The starting design is a nanobody modelled against a GIY-YIG domain-containing protein, which it holds mainly through its CDR2 and CDR3 loops. Every structure and outcome here is computed, so the effects on binding, however plausible, are unmeasured predictions.

Target sequence: MYFVYLLGCKDGSIYTGITNDLKQRLNRHKKGKGGNYTRAKGAEKILYTEQHANRSSALKREAEIKRLTRQKKLDLIQSSA

Starting nanobody: QVQLQESGGGLVQAGGSLRLSCAASGSISDIAIMGWYRQAPGKEREQVAGIINRLGTSYADSVKGRFTISRDNDTVYLQMNSLKPEDTAVYYCAARTYYDISTGSERTYWGQGTQVTVSS

Computed backbone of the complex, before any changes:
Amino acid sequence: MYFVYLLGCKDGSIYTGITNDLKQRLNRHKKGKGGNYTRAKGAEKILYTEQHANRSSALKREAEIKRLTRQKKLDLIQSSA
Amino acid sequence: QVQLQESGGGLVQAGGSLRLSCAASGSISDIAIMGWYRQAPGKEREQVAGIINRLGTSYADSVKGRFTISRDNDTVYLQMNSLKPEDTAVYYCAARTYYDISTGSERTYWGQGTQVTVSS
């Protein structure tokens, strides 16, 4: 089980990523033992997720989303409600 | 929990304007998106407009240039100009949280809706 996610960053950018464990991925950010994330822990939050059965499907979707304009990413984020 | 209260709906002639308001209360600190959806009789609910916290806004193609979403603290507004009969629907305010690691999910909260009727 893989997730494609969109992350809102402190600088206003939108990051697209994949993971097999959303909780583990975000917990590593919150623990802050890696440096930069302790200073920015309130600025990186997940706005959108999609589930995918396998890594290949998630990678294809990630690539599609990375090619979207900023406005289309915002449209995608809002449509998931 | 989050409660949403819509207001500002009503009857208006085509070409007219209305301003909808949605006041959020309760546990609102983790709300990432506030916006508006609408549902006309016999149709699926559709996105109208949304504010994604600190990142920007999103509009359905059918309302671009006519509707404007804005936010003041915990209240979201939808200014609807140049209204058309096809804009007739129940308008729902919605609020969605960020993904919360501790619960493993996000939540969407819905208002009870306000009727907008545009007569020709």
């Amino acid at each position: 089980m893989y997730f494609v996610y969109l992350l809102g960053c402190k600088d206003g950018s939108i990051y697209t990523g994949i993971t097999n464990d959303l909780k583990q991925r975000l917990n590593r950010h919150k623990k802050g033992k890696g440096g930069n994330y302790t200073r920015a822990k309130g600025a990186e939050k997940i706005l959108y997720t999609e589930q995918h059965a396998n890594r290949s499907s998630a990678l294809k979707r990630e690539a599609e989303i990375k090619r979207l304009t900023r406005q289309k990413k915002l449209d995608l984020i809002q449509s998931s409600a | 929990q989050v409660q949403l209260q819509e207001s500002g709906g009503g009857l208006v002639q085509a070409g007219g304007s209305l301003r909808l308001s949605c006041a959020a209360s309760g546990s609102i600190s983790d709300i990432a998106i506030m916006g508006w959806y609408r549902q006309a009789p016999g149709k699926e609910r559709e996105q109208v407009a949304g504010i994604i916290n600190r990142l920007g806004t999103s509009y359905a193609d059918s309302v671009k240039g006519r509707f404007t979403i804005s936010r003041d603290n915990d209240t979201v507004y939808l200014q609807m100009n140049s209204l058309k009969p096809e804009d007739t629907a129940v308008y729902y305010c919605a609020a969605r949280t960020y993904y919360d690691i501790s619960t493993g999910s996000e939540r969407t909260y819905w208002g009870q809706g306000t009727q907008v009727t545009v007569s020709s």

Numbering runs sequentially along each chain rather than following an antibody scheme. In CDR2, binder Ile52 and Leu55 cover a largely hydrophobic target surface that includes Ile14, Leu47, Leu74 and Ile77. CDR3 follows a target strand, where binder Tyr99 forms a backbone-to-backbone hydrogen bond with target Ile46. Binder framework residues Tyr37, Gln47 and Ala49 gather around target Gln78. Each round mutates the current lead, initially this design.

## Round 1: position 30

The mutation p.Asp30Asn neutralizes a CDR1 residue with no steady target contact. Predicted stability is essentially unchanged, and the starting design stays. The asparagine only grazes target Lys45, probably too lightly to matter.

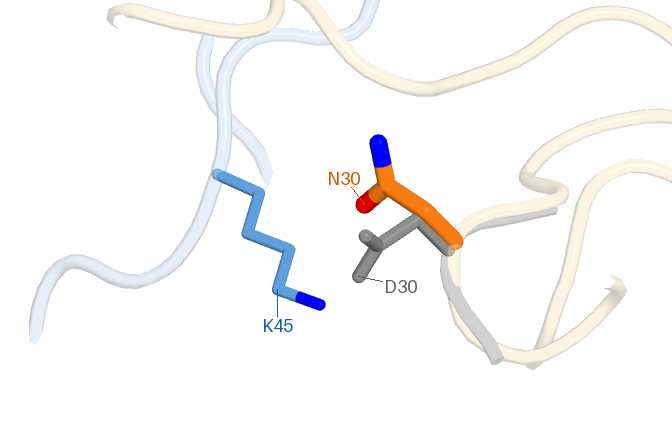
The site of p.Asp30Asn near target Lys45, with the old side chain gray, the new one orange and target residues blue. Dashes in these pictures mark polar contacts in a single prediction; some don't hold up in repeat predictions, and the text doesn't count them.

## Round 2: positions 50, 58 and 96

Before p.Gly50Tyr + p.Ser58Arg + p.Arg96Asn, the glycine brushes target Gln78, the serine hydrogen-bonds to target Asp75, and the arginine bonds to target Leu47, Ile77 and Ser80. The combination is predicted to destabilize the complex severely and is dropped. No reliable pose emerges. Crowding in CDR2 and lost arginine bonds are both possible causes.

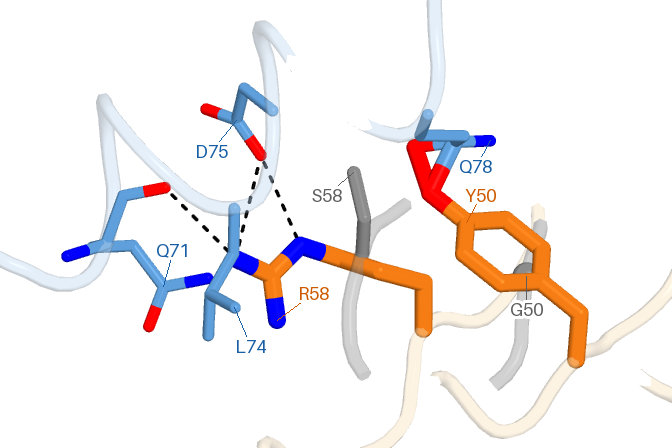
The mutations p.Ser58Arg + p.Gly50Tyr with target Gln71, Leu74, Asp75 and Gln78.

## Round 3: positions 58, 96 and 98

Next, p.Ser58Lys + p.Arg96Tyr + p.Tyr98Val replaces the same serine and arginine, plus a tyrosine lying against target Lys45 and Leu47. The prediction is a destabilized complex, so the current lead stands. The pose shifts: CDR1 gains contacts, but the bond to target Asp75 goes, and binder Tyr37 and Gln47 release target Gln78. Those losses may outweigh the gains.

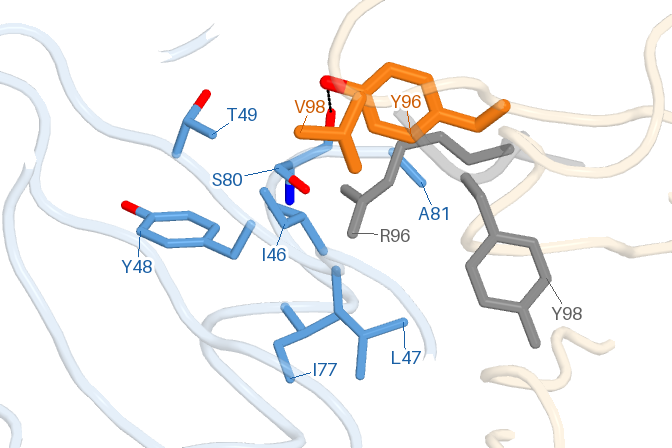
The mutations p.Arg96Tyr + p.Tyr98Val with target Ile46 through Thr49, Ile77, Ser80 and Ala81.

## Round 4: positions 50 and 99

With p.Gly50Phe + p.Tyr99Phe, the glycine beside target Gln78 gains a ring, and the tyrosine against target Leu22, Leu26 and Ile46 loses its hydroxyl. The pair is predicted to leave stability about the same and is not kept. Binder Phe50 rests on target Gln78, while Phe99 preserves the backbone pairing. Bulk at position 50 alone therefore seems unlikely to explain round 2.

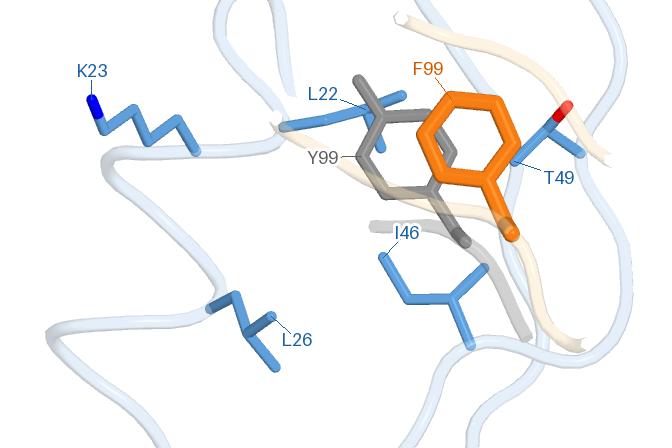
The mutation p.Tyr99Phe among target Leu22, Leu26, Ile46 and Thr49.

## Round 5: position 101

The mutation p.Ile101Val shortens a CDR3 side chain touching Lys23 and Leu26 on a target helix. It is predicted to stabilize the complex and enters the current lead. Valine keeps both contacts and adds target Leu22. A smaller side chain reaching more of the surface suggests that it settles more snugly against the helix.

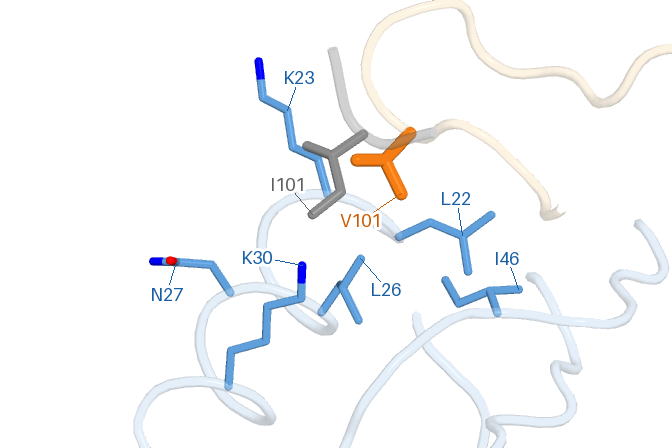
The mutation p.Ile101Val beside target Leu22, Lys23 and Leu26.

## Round 6: position 55

In CDR2, p.Leu55Tyr replaces a leucine that contacts target Gly12, Ile14 and Leu47 and bonds through its backbone to target Arg70. Stabilization is predicted, and the tyrosine is carried forward. It spans target Gly8, Gly12 and Leu47 and hydrogen-bonds to target Glu44, while neighbouring binder Arg54 engages the target loop at Cys9 and Lys10. A ring with a polar tip plausibly suits this hydrophobic patch with a charged rim.

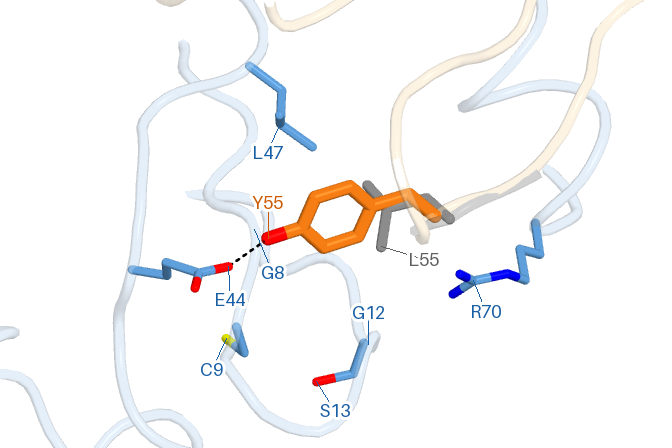
The mutation p.Leu55Tyr among target Gly8, Gly12, Glu44, Leu47 and Arg70.

## Round 7: position 56

Next door, p.Gly56His adds a side chain where glycine only skims target Leu74. It is predicted to destabilize the complex greatly and is discarded. Without a dependable pose, contacts cannot explain this. There may be no room for a ring, or the loop may need backbone angles that favor glycine.

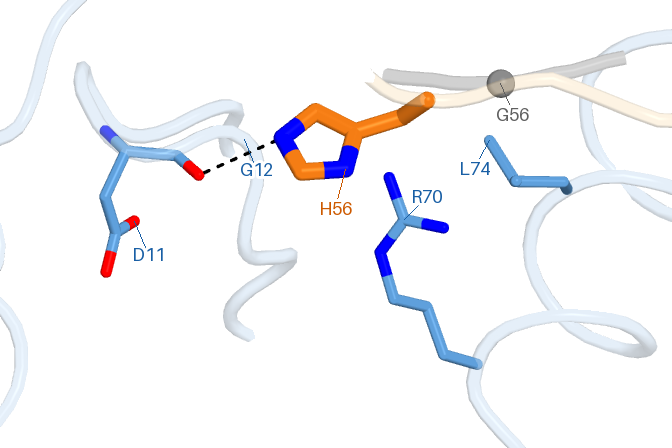
The mutation p.Gly56His with target Asp11, Gly12, Arg70 and Leu74.

## Round 8: positions 58, 98 and 106

The set p.Ser58Asn + p.Tyr98Glu + p.Glu106Thr alters the serine bonded to target Asp75, the tyrosine over target Lys45 and Leu47, and a glutamate without a steady partner. Strong destabilization is predicted, and none is retained. Binder Glu98 forms a salt bridge with target Lys45 but leaves Leu47, and binder Asn58 lacks the serine's bond. An added charge pair apparently cannot repay those losses.

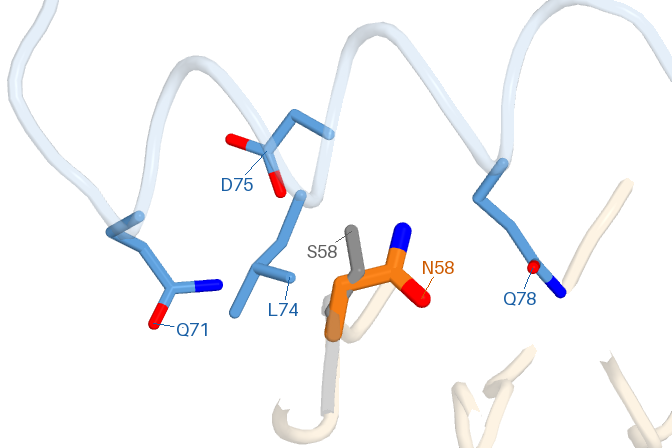
The mutation p.Ser58Asn facing target Gln71, Leu74, Asp75 and Gln78.

## Round 9: positions 54 and 108

In p.Arg54Lys + p.Thr108Gln, the outgoing arginine bonds to the target backbone at Cys9 and Lys10 and pairs with target Glu44; the threonine has no lasting contact. Together they are predicted to stabilize the complex, and both join the current lead. The lysine keeps the salt bridge and the bond to target Lys10, while the glutamine just reaches target Ala81. These contacts do not explain the gain.

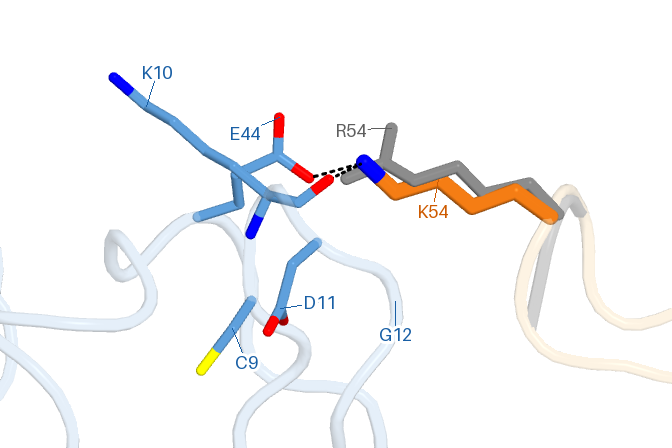
The mutation p.Arg54Lys near target Cys9, Lys10 and Glu44.

## Round 10: position 106

The mutation p.Glu106Arg reverses the charge of the unengaged CDR3 glutamate. Predicted stability hardly moves, so the current lead remains. The arginine hydrogen-bonds to the target backbone at Ser80 and Ala81, but bonds to a probably mobile chain end may be worth little.

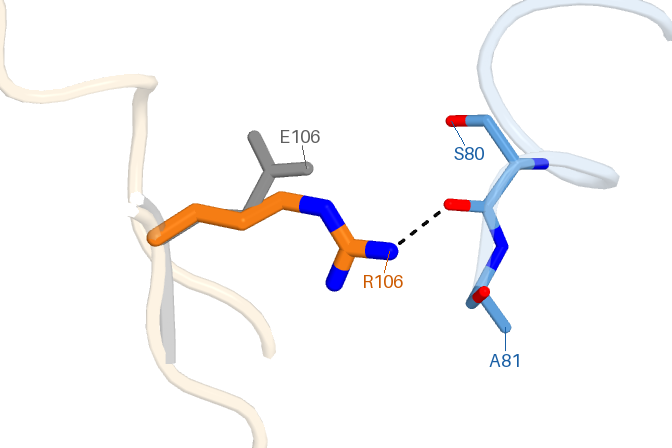
The mutation p.Glu106Arg beside target Ser80 and Ala81.

## Round 11: positions 32, 96 and 106

That reversal returns within p.Ala32Leu + p.Arg96Phe + p.Glu106Arg. Of the old residues, only the arginine steadily engages the target, at Ile77, Ser80 and Ala81. The trio is predicted to stabilize the complex and becomes the current lead. Binder Leu32 leans on target Leu47, whose backbone now accepts a hydrogen bond from binder Arg106, and the phenylalanine meets target Ala81. Fuller engagement of target Leu47 may help, though no single mutation can be credited.

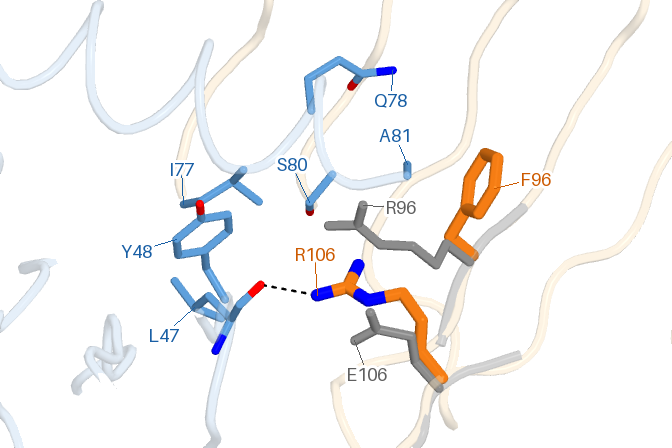
The mutations p.Arg96Phe + p.Glu106Arg with target Leu47, Ile77, Ser80 and Ala81.

## Round 12: position 30

This time p.Asp30Asn replaces an aspartate that has acquired a salt bridge to target Lys45. The complex is predicted to be about as stable as before, and the aspartate stays. Asparagine hydrogen-bonds to the same lysine, suggesting that the charge itself contributes little.

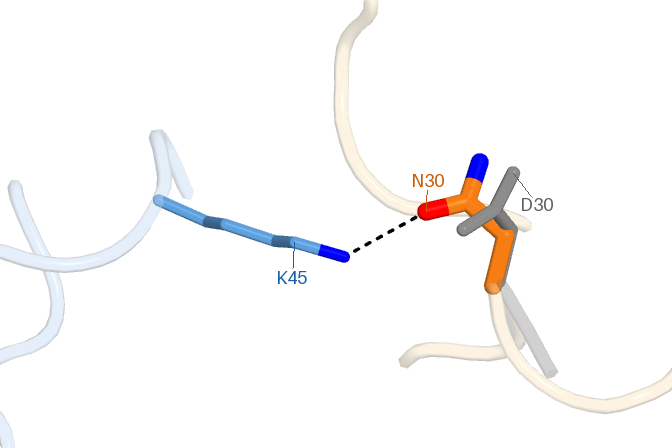
The mutation p.Asp30Asn next to target Lys45.

## Round 13: positions 55, 96 and 102

The set p.Tyr55Leu + p.Phe96Arg + p.Ser102Asp reverts the tyrosine bonded to target Glu44 and the phenylalanine on target Ala81, and changes a serine with no steady contact. It is predicted to destabilize the complex and is set aside. The aspartate gains a salt bridge to target Lys23, but binder positions 54 and 55 both lose target Glu44, and the bond to target Lys10 disappears. This echoes round 6 in reverse, although the tyrosine's share is not isolated here.

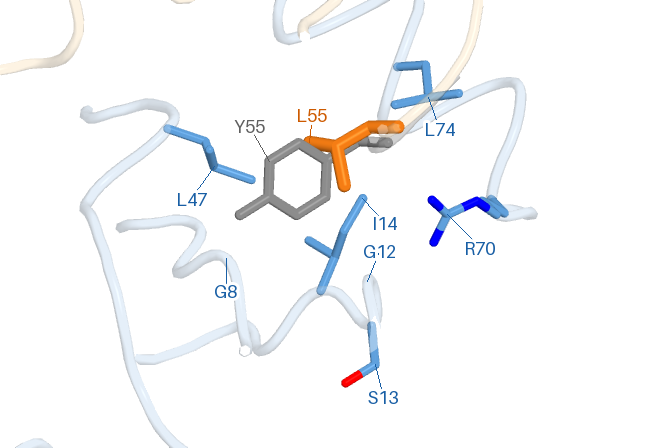
The mutation p.Tyr55Leu among target Gly8, Gly12, Ile14, Leu47 and Arg70.

## Round 14: positions 32, 55 and 57

With p.Leu32Val + p.Tyr55Phe + p.Thr57Ser, residues touching target Leu47, Glu44 and Gln71, respectively, are each trimmed. The predicted effect is destabilizing, and the current lead holds. Valine scarcely reaches target Leu47, phenylalanine covers the patch but cannot bond to target Glu44, and serine retains the backbone bond. The lost reach, the missing hydroxyl or both may be responsible.

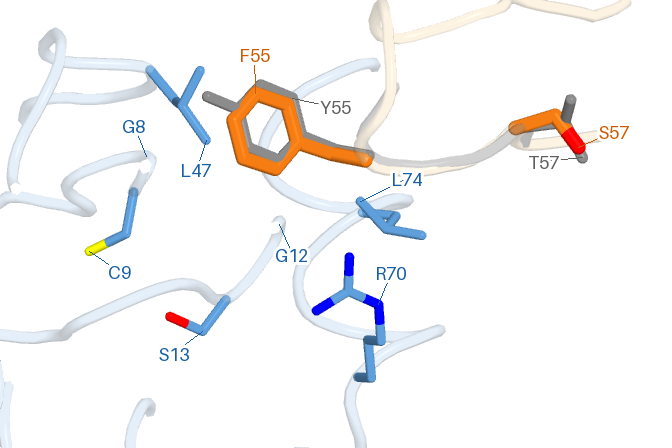
The mutations p.Tyr55Phe + p.Thr57Ser with target Gly8, Gly12, Leu47, Arg70 and Leu74.

## Round 15: positions 30, 33 and 58

Before p.Asp30Asn + p.Ile33Val + p.Ser58Thr, the aspartate pairs with target Lys45, the isoleucine touches target Ile77 and Gln78, and the serine bonds to target Asp75. These mutations are predicted to stabilize the complex and are all adopted. Threonine contacts target Leu74 and hydrogen-bonds to target Gln78, which also gains a bond from the backbone of binder Ala49. Since p.Asp30Asn alone makes little difference, a better fit of the other two along this helix is the likelier explanation.

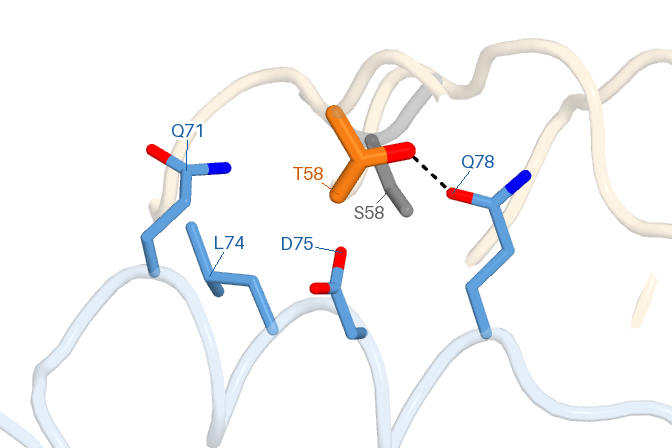
The mutation p.Ser58Thr facing target Gln71, Leu74, Asp75 and Gln78.

## Round 16: position 104

The mutation p.Gly104Trp enlarges a CDR3 glycine whose backbone bonds to target Thr49. No appreciable change in stability is predicted, and glycine is kept. Tryptophan lies against target Phe3 and Leu22 but gives up the backbone bond, perhaps an even trade.

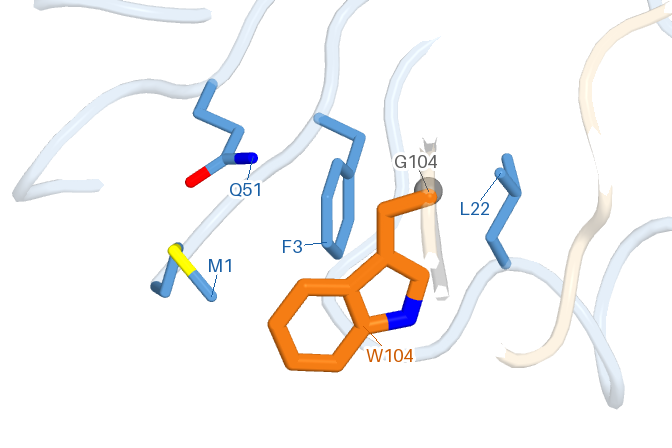
The mutation p.Gly104Trp near target Met1, Phe3, Leu22 and Gln51.

## What this target wants

The best design overall comes from round 15 and is predicted to form a far more stable complex than the starting nanobody.

Final sequence: QVQLQESGGGLVQAGGSLRLSCAASGSISNILVMGWYRQAPGKEREQVAGIINKYGTTYADSVKGRFTISRDNDTVYLQMNSLKPEDTAVYYCAAFTYYDVSTGSRRQYWGQGTQVTVSS

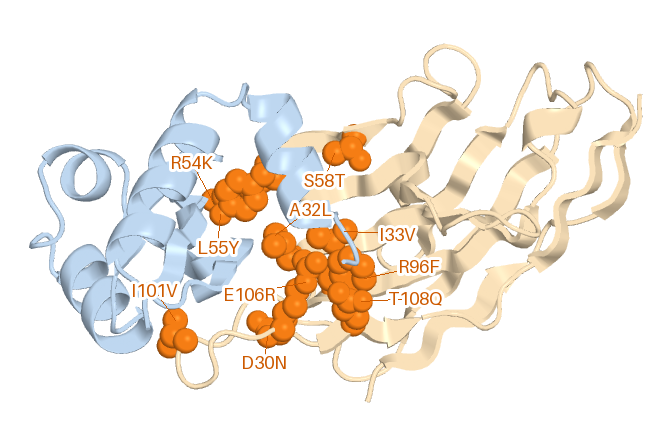
The whole final complex, with the target pale blue, the binder pale orange and side chains that differ from the start as orange spheres.

The predictions favor hydrophobic cover around target Leu47, supplied by binder Leu32, Tyr55, Tyr98 and Tyr99, with position 99 also pairing with the target backbone at Ile46. The clearest individual preferences are for a compact valine at binder position 101 and a tyrosine at 55. That tyrosine's bond to target Glu44 is absent from the final model, so its ring may matter as much as its hydroxyl. Beside it, binder Lys54 supplies a positive partner for that glutamate.

Along the target helix bearing Leu74 and Gln78, the predictions favor small branched residues, binder Val33 and Thr58, with the framework contacts preserved. Like binder Phe96 and Arg106 near the target's tail, these are supported only in combination.

The predictions argue against histidine in place of binder Gly56 and, less directly, against arginine, lysine or asparagine at 58 and losing the ring at 98. New salt bridges do not rescue the variants that give up other contacts. What fares best in these models is close hydrophobic fit, with the backbone bond to target Ile46 and the hold on target Gln78 intact.